The target is the DUF2188 domain-containing protein from Micromonospora sp. WMMA2032.

Target sequence: MAKGDIETYYEDGQWKNRPEGNQRASTVHATKAEAEAAGRQMAKQRDVEHVIKKKGGTIGEKDSYPRGRDPRQTKG

Starting nanobody (VHH), numbered sequentially along the chain: EVQLVESGGGLVQTGDSLRLSCAASGSISDYFQMAWFRQAPGKQRELVARVVRGLPPGYADFAKVRFTISRDTAKQTVYLQMSSLRPEDTAVYYCAVSDYNEMYWGQGTQVTVSS

Modelled complex:
Amino acid sequence: MAKGDIETYYEDGQWKNRPEGNQRASTVHATKAEAEAAGRQMAKQRDVEHVIKKKGGTIGEKDSYPRGRDPRQTKG
Amino acid sequence: EVQLVESGGGLVQTGDSLRLSCAASGSISDYFQMAWFRQAPGKQRELVARVVRGLPPGYADFAKVRFTISRDTAKQTVYLQMSSLRPEDTAVYYCAVSDYNEMYWGQGTQVTVSS
């Protein structure tokens, strides 16, 4: 089974989601909150990590699904 | 193979309404996201509206009040209802769908709004 952690990121004035390794977005959204909600659903459905980046490209949040399985559950 | 055919574009006047349609060759209930984008001459393609499975519709700021995205799964069609059209809405409007990995695009339909 291919691993496909979900990345939520900002590009070209829009918030986007893509599976890790893809060069192009799979979804596009107007706000960070909308993109995060969609990306979380993608990550939950596939039991993968959800990485949420800041506009500058650094990681702002990382969530493991199902919740509580990530040994690195220290935020920040 | 995904085929998307947009229709409903045309020349209208400021203040008019227009309904765009996007007919899909397969079941639209199988797609995670369905969306409308637009691209004016010399500008980047920009999101207008999108629907994601299990979530409320989302809109760009310019579209929130005047545009409504909807779908009809029986007809395998996605709609964009546009109202109070303005000259700055002039663009090619594209339908797009996503299967989690990639976005697939229609060929676009021209909307031209005259003053």

All structures and binding changes described here are computed predictions, not experimental observations.

## Variant 1: positions 52, 53 and 101

Relative to the starting design, the first incumbent, V52->I, R53->M and N101->P made the nanobody a poorer predicted binder. In CDR2, I52 lay against target A38 as valine had, but M53 lost the backbone hydrogen bond to target Q41. In CDR3, P101 traded a backbone bond to target N22 for one to S26 and a contact with P19. Binder Y100 gained contacts with target I6, P19 and R46, which apparently did not offset the losses.

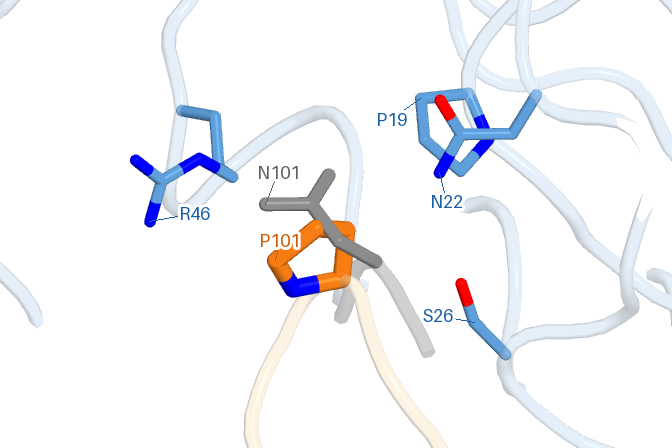
N101->P near target P19, N22, S26 and R46, with the old side chain gray, the new one orange and target residues blue. These views use one predicted model apiece and draw its polar contacts as dashes; the description keeps to bonds found in a majority of the models.

## Variant 2: positions 50, 55 and 58

The CDR2 set R50->F, L55->Y and G58->A was predicted to underperform the incumbent by a wide margin. Binder R50 had hydrogen-bonded to target H29 and rested against E34, L55 had covered the helix at A37 and A38, and G58 had only grazed E34. The variant could not be placed reliably on the target. Phenylalanine lacks arginine's charge and hydrogen-bond donors, which offers one possible explanation.

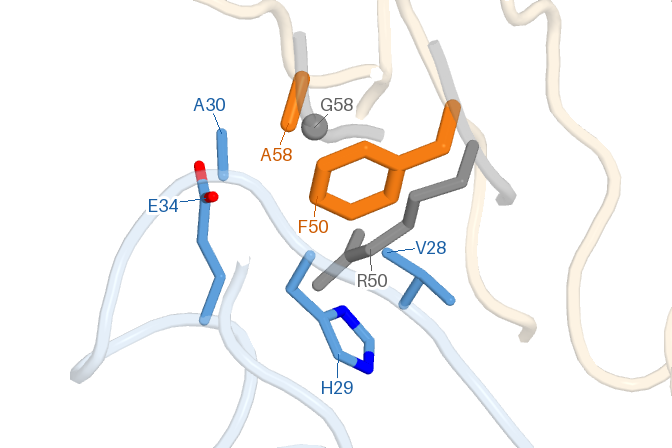
R50->F and G58->A beside target V28, H29, A30 and E34.

## Variant 3: positions 32, 50 and 59

F32->H, R50->Y and Y59->L were expected to lower affinity sharply. In CDR1, F32 had spanned target T27, A38, Q41 and M42, whereas the smaller, more polar histidine kept only M42. Y50 hydrogen-bonded to target E34 and the A30 backbone, but no longer to H29, and L59 remained peripheral. Binder framework residue L47 lost its backbone bond to target Q14, and V52 left A38. New hydrogen bonds at one position apparently could not repay these wider losses.

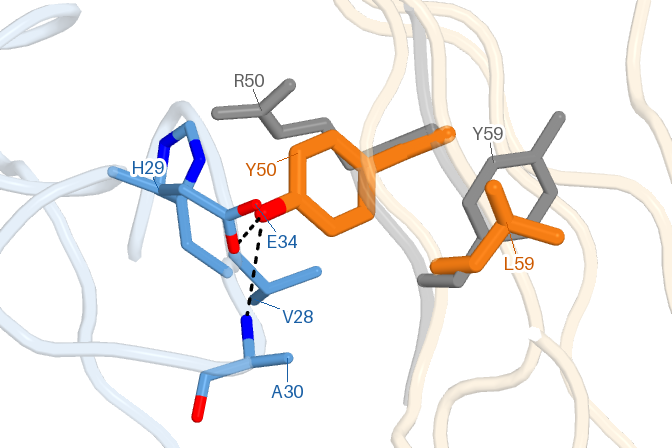
R50->Y and Y59->L beside target V28, H29, A30 and E34.

## Variant 4: positions 32, 50 and 100

Once F32->W, R50->D and Y100->W were made, the predicted interaction was severely undermined, and no dependable binding arrangement emerged. Binder F32 and Y100 had both touched target M42, so two tryptophans may have crowded that part of the helix. Aspartate at 50 also replaced a positive charge with a negative one at a position facing acidic target E34.

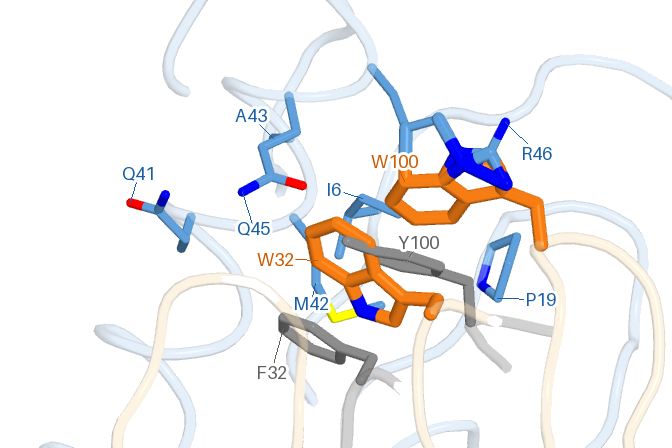
Y100->W and F32->W with target residues including Q41, M42, Q45 and R46.

## Variant 5: positions 53, 100 and 101

R53->T, Y100->K and N101->T were expected to improve binding, and the variant became the incumbent. T53 kept the backbone bond to target Q41, so that contact did not need arginine. Y100 had simply leaned against target M42 and Q45. K100 retained both, hydrogen-bonded to Q45, and made backbone bonds to S26 and R46.

T101 kept the backbone bond to target N22, added one to S26, and hydrogen-bonded to R46, while binder M103 gained contact with target V28. A more flexible side chain at 100 may have let CDR3 settle against these polar partners, although no substitution was tested alone.

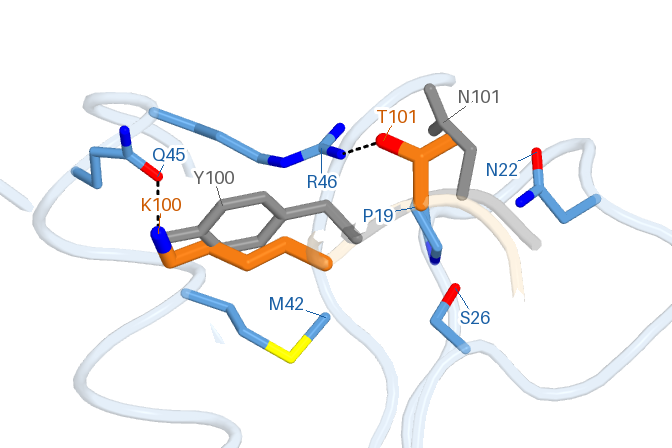
Y100->K and N101->T among target P19, N22, S26, M42, Q45 and R46.

## Variant 6: positions 32, 59 and 102

Relative to the new incumbent, F32->P, Y59->H and E102->D made a much poorer predicted binder, with no trustworthy placement on the target. Binder Y59 had merely brushed target A30 and E34, as E102 had N22 and S26. Suspicion therefore falls mainly on proline, which constrains the backbone and lacks the reach of the ring that had bridged target T27 and the helix.

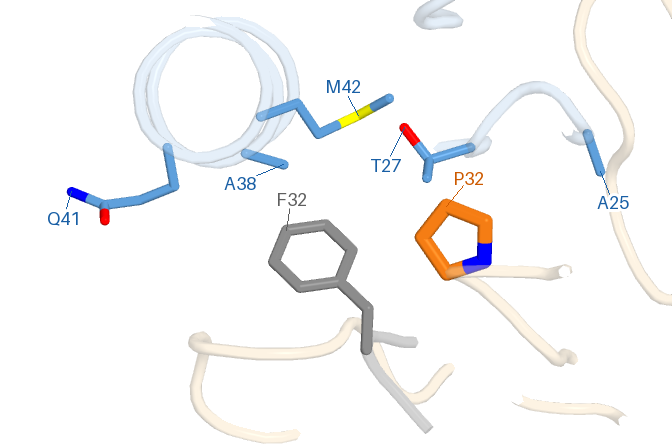
F32->P near target A25, T27, A38, Q41 and M42.

## Variant 7: positions 53, 58 and 101

T53->S, G58->R and T101->Q fell far below the incumbent in the predictions, and the binding geometry was uncertain. Binder T53 had held target Q41 through its backbone, which serine could in principle also do. Glutamine may have been too long to reproduce the bonds from T101 to target N22, S26 and R46. Arginine at 58 might seem suited to nearby target E34, but it added considerable bulk where there had been no side chain.

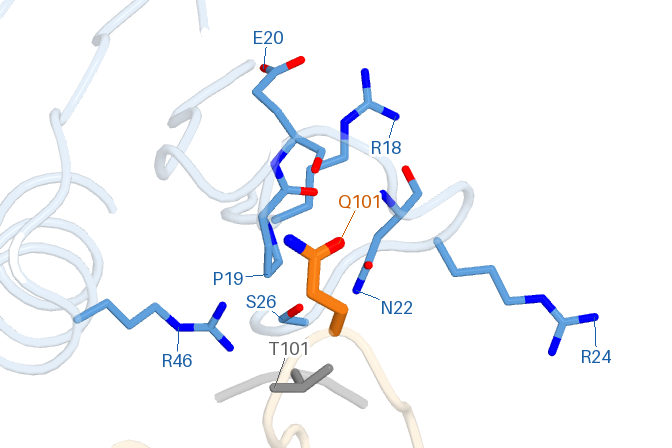
T101->Q, overlaid on the incumbent's pose, near target residues including N22, S26 and R46.

## Variant 8: positions 50, 58 and 100

R50->F, G58->A and K100->G were expected to reduce affinity greatly, and the model found no convincing complex. Glycine removed the side chain that had met target M42 and Q45, and may have loosened CDR3. The two CDR2 substitutions repeated those of variant 2, again removing arginine from beside target H29 and E34. The pair's recurrence casts suspicion on it without separating its members.

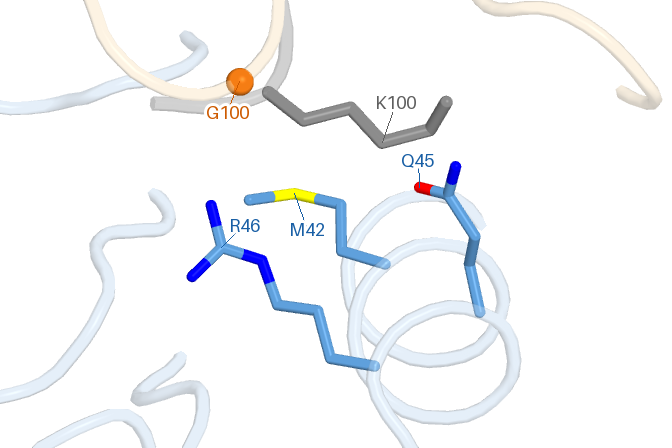
K100->G, overlaid on the incumbent's pose, beside target M42, Q45 and R46.

## Variant 9: positions 50, 58 and 101

With R50->Q, G58->K and T101->I, the modelled interaction was badly weakened. Q50 still hydrogen-bonded to target H29 but lost E34, which K58 now touched without forming a salt bridge. I101, lacking a hydroxyl, kept the backbone bond to target S26 and lost the bonds to N22 and R46. Binder F32 also left target A38, and L47 left Q14 and V28. Retaining the H29 bond was thus not enough to preserve the interface.

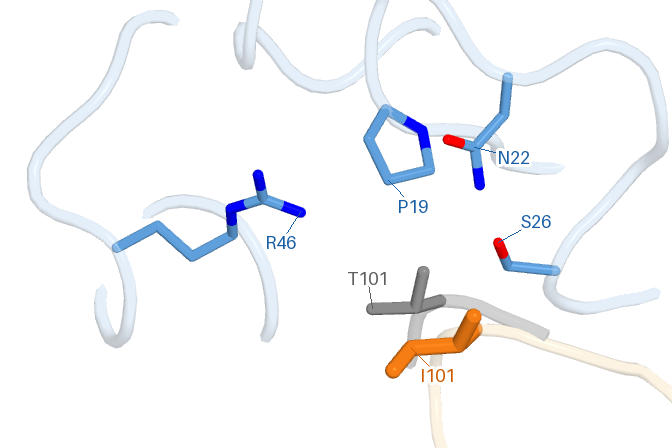
T101->I near target P19, N22, S26 and R46.

## Variant 10: positions 32, 50 and 103

F32->W, R50->T and M103->A were expected to weaken binding markedly, and the complex could not be modelled with confidence. Threonine was probably too short to reach target H29 and E34 as arginine had. Alanine removed most of the CDR3 side chain that lay along the target strand at S26 and V28. Tryptophan again enlarged the ring facing target A38 and M42, though its own effect remained unresolved.

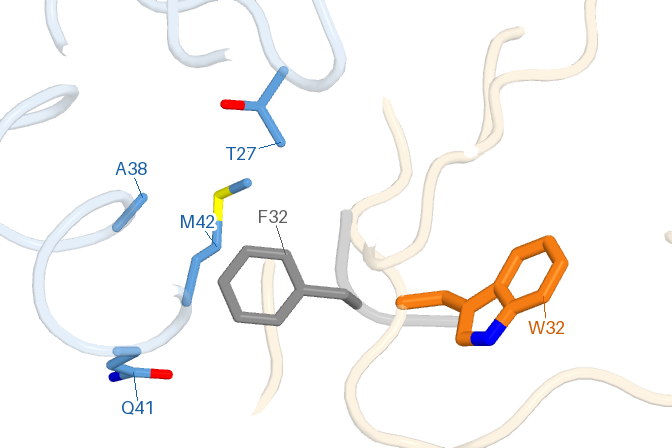
F32->W, overlaid on the incumbent's pose, beside target T27, A38, Q41 and M42.

## Variant 11: positions 32, 100 and 101

F32->Y, K100->S and T101->N made the nanobody a better predicted binder, and this variant replaced the incumbent. Y32 kept the contacts with target T27, A38 and M42 and added hydrogen bonds to Q41 and the A38 backbone. Tyrosine plausibly suits this spot because its ring covers nonpolar surface while its hydroxyl can reach polar groups on the helix.

S100 gave up target Q45 but kept M42 and the backbone bonds to S26 and R46, and gained a further hydrogen bond to R46. N101, the starting residue restored, bonded to target N22 and R46 but not S26. A long side chain at 100 was evidently unnecessary, although the gain belongs to the whole set.

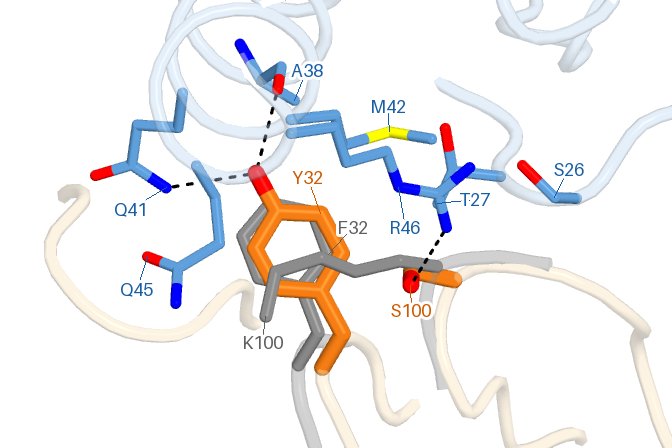
K100->S and F32->Y among target S26, T27, A38, Q41, M42, Q45 and R46.

## Variant 12: positions 32, 55 and 59

Y32->L, L55->Y and Y59->L were predicted to trail the new incumbent badly, and yielded no reliable complex. Leucine at 32 could not supply tyrosine's hydrogen bonds to target A38 and Q41. Binder L55 had fitted against target A37, A38 and Q41, where a larger ring may have been hard to accommodate. Y59 had made little contact with the target.

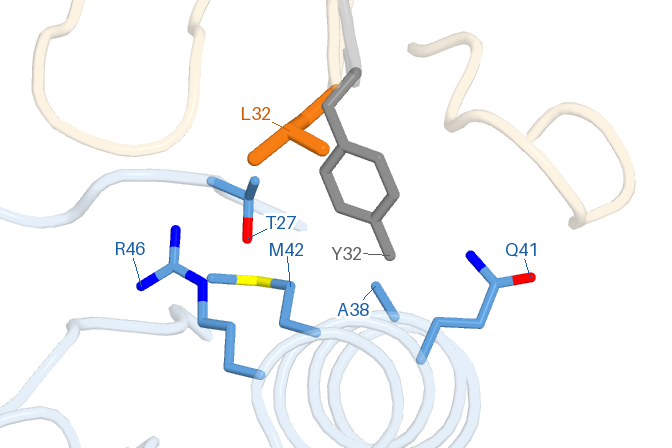
Y32->L, overlaid on the incumbent's pose, near target T27, A38, Q41, M42 and R46.

## Variant 13: positions 33, 58 and 101

Q33->W, G58->Y and N101->P were expected to cost a great deal of affinity, and the binder's placement became uncertain. In CDR1, Q33 had touched target T27 and hydrogen-bonded to the V28 backbone, an arrangement that bulky tryptophan was unlikely to copy. Proline removed both the backbone NH and the side-chain amide of N101, which had engaged target N22 and R46. Tyrosine at 58 added bulk near target E34.

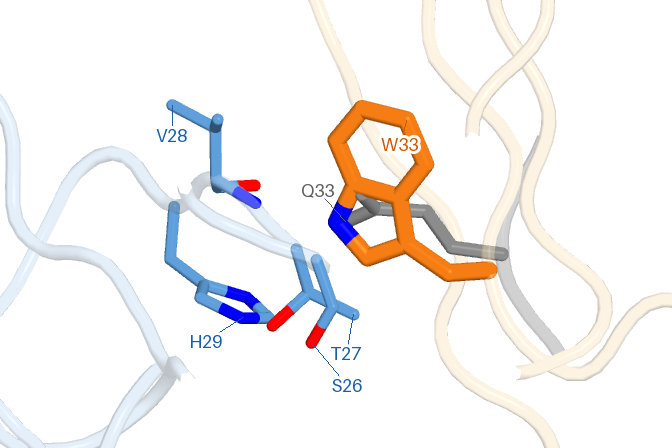
Q33->W, overlaid on the incumbent's pose, beside target S26, T27, V28 and H29.

## Variant 14: positions 32, 58 and 103

Once Y32->N, G58->P and M103->I were introduced, the predicted interaction was greatly impaired, with no credible docked structure. Asparagine can hydrogen-bond but lacks the ring that had covered target T27, A38 and M42. Proline may have distorted CDR2, and branched isoleucine may have fitted target S26 and V28 less well than flexible methionine.

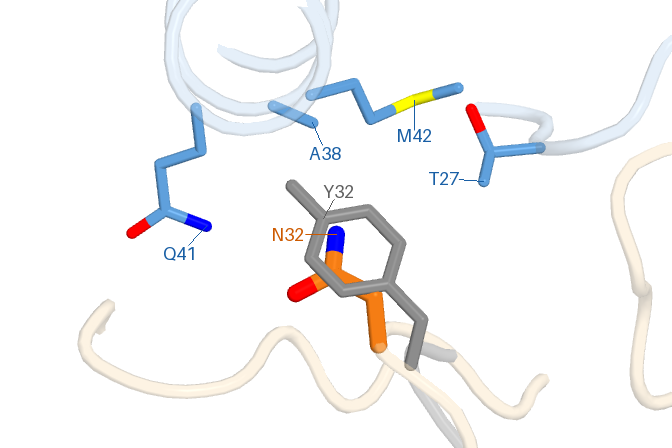
Y32->N, overlaid on the incumbent's pose, near target T27, A38, Q41 and M42.

## Variant 15: positions 32, 33 and 103

Y32->Q, Q33->F and M103->W were expected to weaken binding severely, and no well-defined complex was obtained. The CDR1 substitutions effectively swapped the aromatic and amide positions. This took the ring away from the target helix and left a side chain unable to hydrogen-bond to the target V28 backbone. Tryptophan at 103 may also have crowded target S26 and V28.

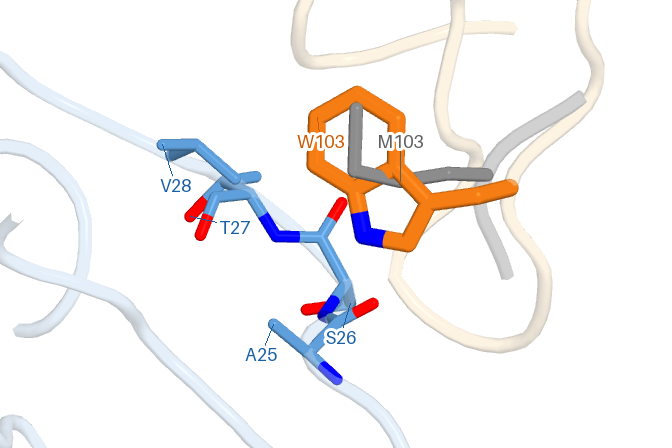
M103->W, overlaid on the incumbent's pose, beside target A25, S26, T27 and V28.

## Variant 16: positions 32, 59 and 100

Relative to the incumbent, Y32->F, Y59->D and S100->T gave a poorer predicted binder. F32 still covered the same patch but lost the hydrogen bonds to target A38 and Q41. T100 reproduced serine's contacts, and D59 stayed marginal, albeit near acidic target E34.

Elsewhere, binder T53 lost its bond to target Q41, N101 exchanged its bond to R46 for another to N22, and M103 left V28. Binder Q44 and V52 gained contacts with target D12 and A38, respectively. The result is consistent with a useful tyrosine hydroxyl at 32, without isolating it.

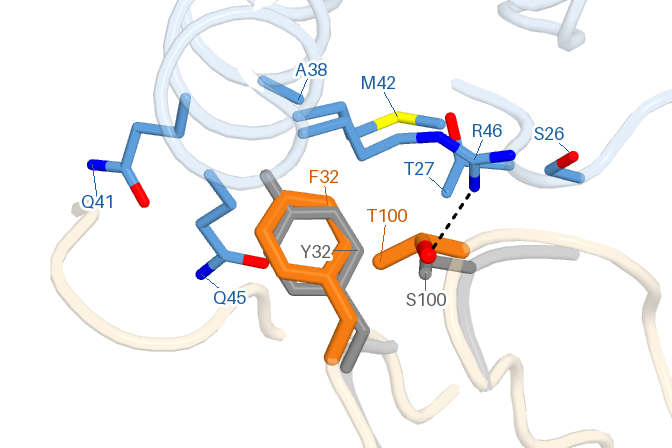
Y32->F and S100->T among target S26, T27, A38, Q41, M42, Q45 and R46.

## Variant 17: positions 32, 33 and 58

Y32->F, Q33->M and G58->Y were predicted to perform far below the incumbent. F32 lost tyrosine's hydrogen bonds and touched target Q45 instead of A38. M33 kept target T27 but lost the bond to the V28 backbone. Y58 rested against target E34, while binder L47 lost target Q14, H29 and A30.

Binder R50 gained a salt bridge with target E34, V52 touched A38, and N101 made a backbone bond to S26. These gains apparently mattered less than the weakened hold on the target's strands.

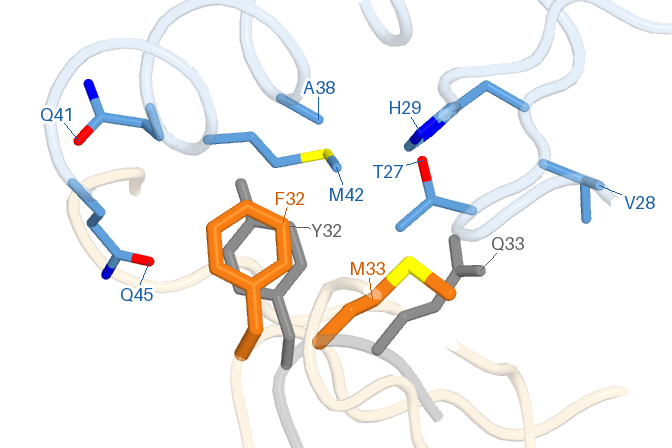
Y32->F and Q33->M near target T27, V28, H29, A38, Q41, M42 and Q45.

## Variant 18: positions 59, 98 and 102

Y59->K, S98->N and E102->I were expected to lower affinity steeply, and the variant had no dependable position on the target. In CDR3, S98 had hydrogen-bonded to the target S26 backbone, and the larger asparagine may not have fitted that close approach. Binder Y59 and E102 had hardly touched the target, so the contacts say little about their part.

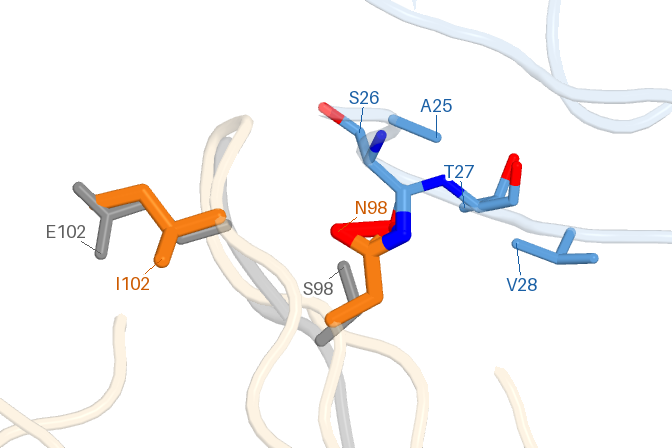
S98->N and E102->I beside target A25, S26, T27 and V28.

## What the predictions favor

Variant 11 was the best design overall, with a confidently modelled interface and far better predicted binding than the start. Its net substitutions were F32->Y, R53->T and Y100->S.

Final sequence: EVQLVESGGGLVQTGDSLRLSCAASGSISDYYQMAWFRQAPGKQRELVARVVTGLPPGYADFAKVRFTISRDTAKQTVYLQMSSLRPEDTAVYYCAVSDSNEMYWGQGTQVTVSS

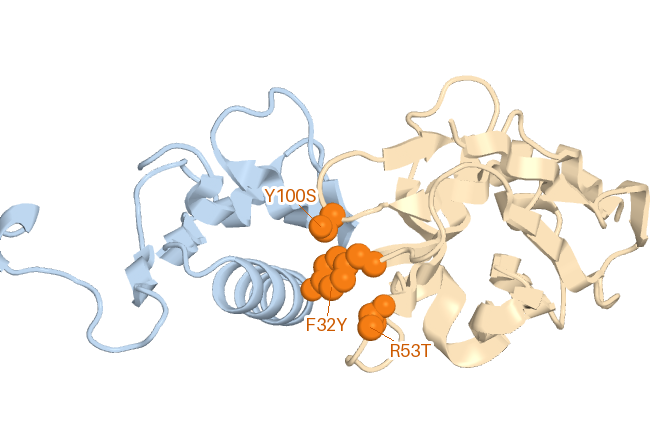
The final complex, with the target pale blue, the binder pale orange and side chains that differ from the start as orange spheres.

Against the target helix, the predictions favor tyrosine at binder position 32, covering A38 and M42 while hydrogen-bonding to A38 and Q41. Leucine at 55 supplies neighboring nonpolar contact, and threonine at 53 permits a backbone bond to Q41. Arginine at 50 offers a long, positive hydrogen-bond donor beside target H29 and E34.

Along the target's strands, they favor the amide of binder Q33 and the small hydroxyl of S98, which bond to the backbones of V28 and S26. Binder F37, L47 and M103 provide nonpolar cover from target S26 to A30, and L47 also holds Q14 through its backbone. Small polar residues at binder 100 and 101, best seen as serine and asparagine, engage target N22, S26 and R46.

The predictions disfavor replacing binder R50 or Q33, putting tryptophan or a nonaromatic residue at 32, enlarging L55, and placing proline or isoleucine at 101. Every variant that replaced G58 also fared far worse, despite that residue's minimal contact. Because substitutions always came in groups, these preferences remain inferences from combinations.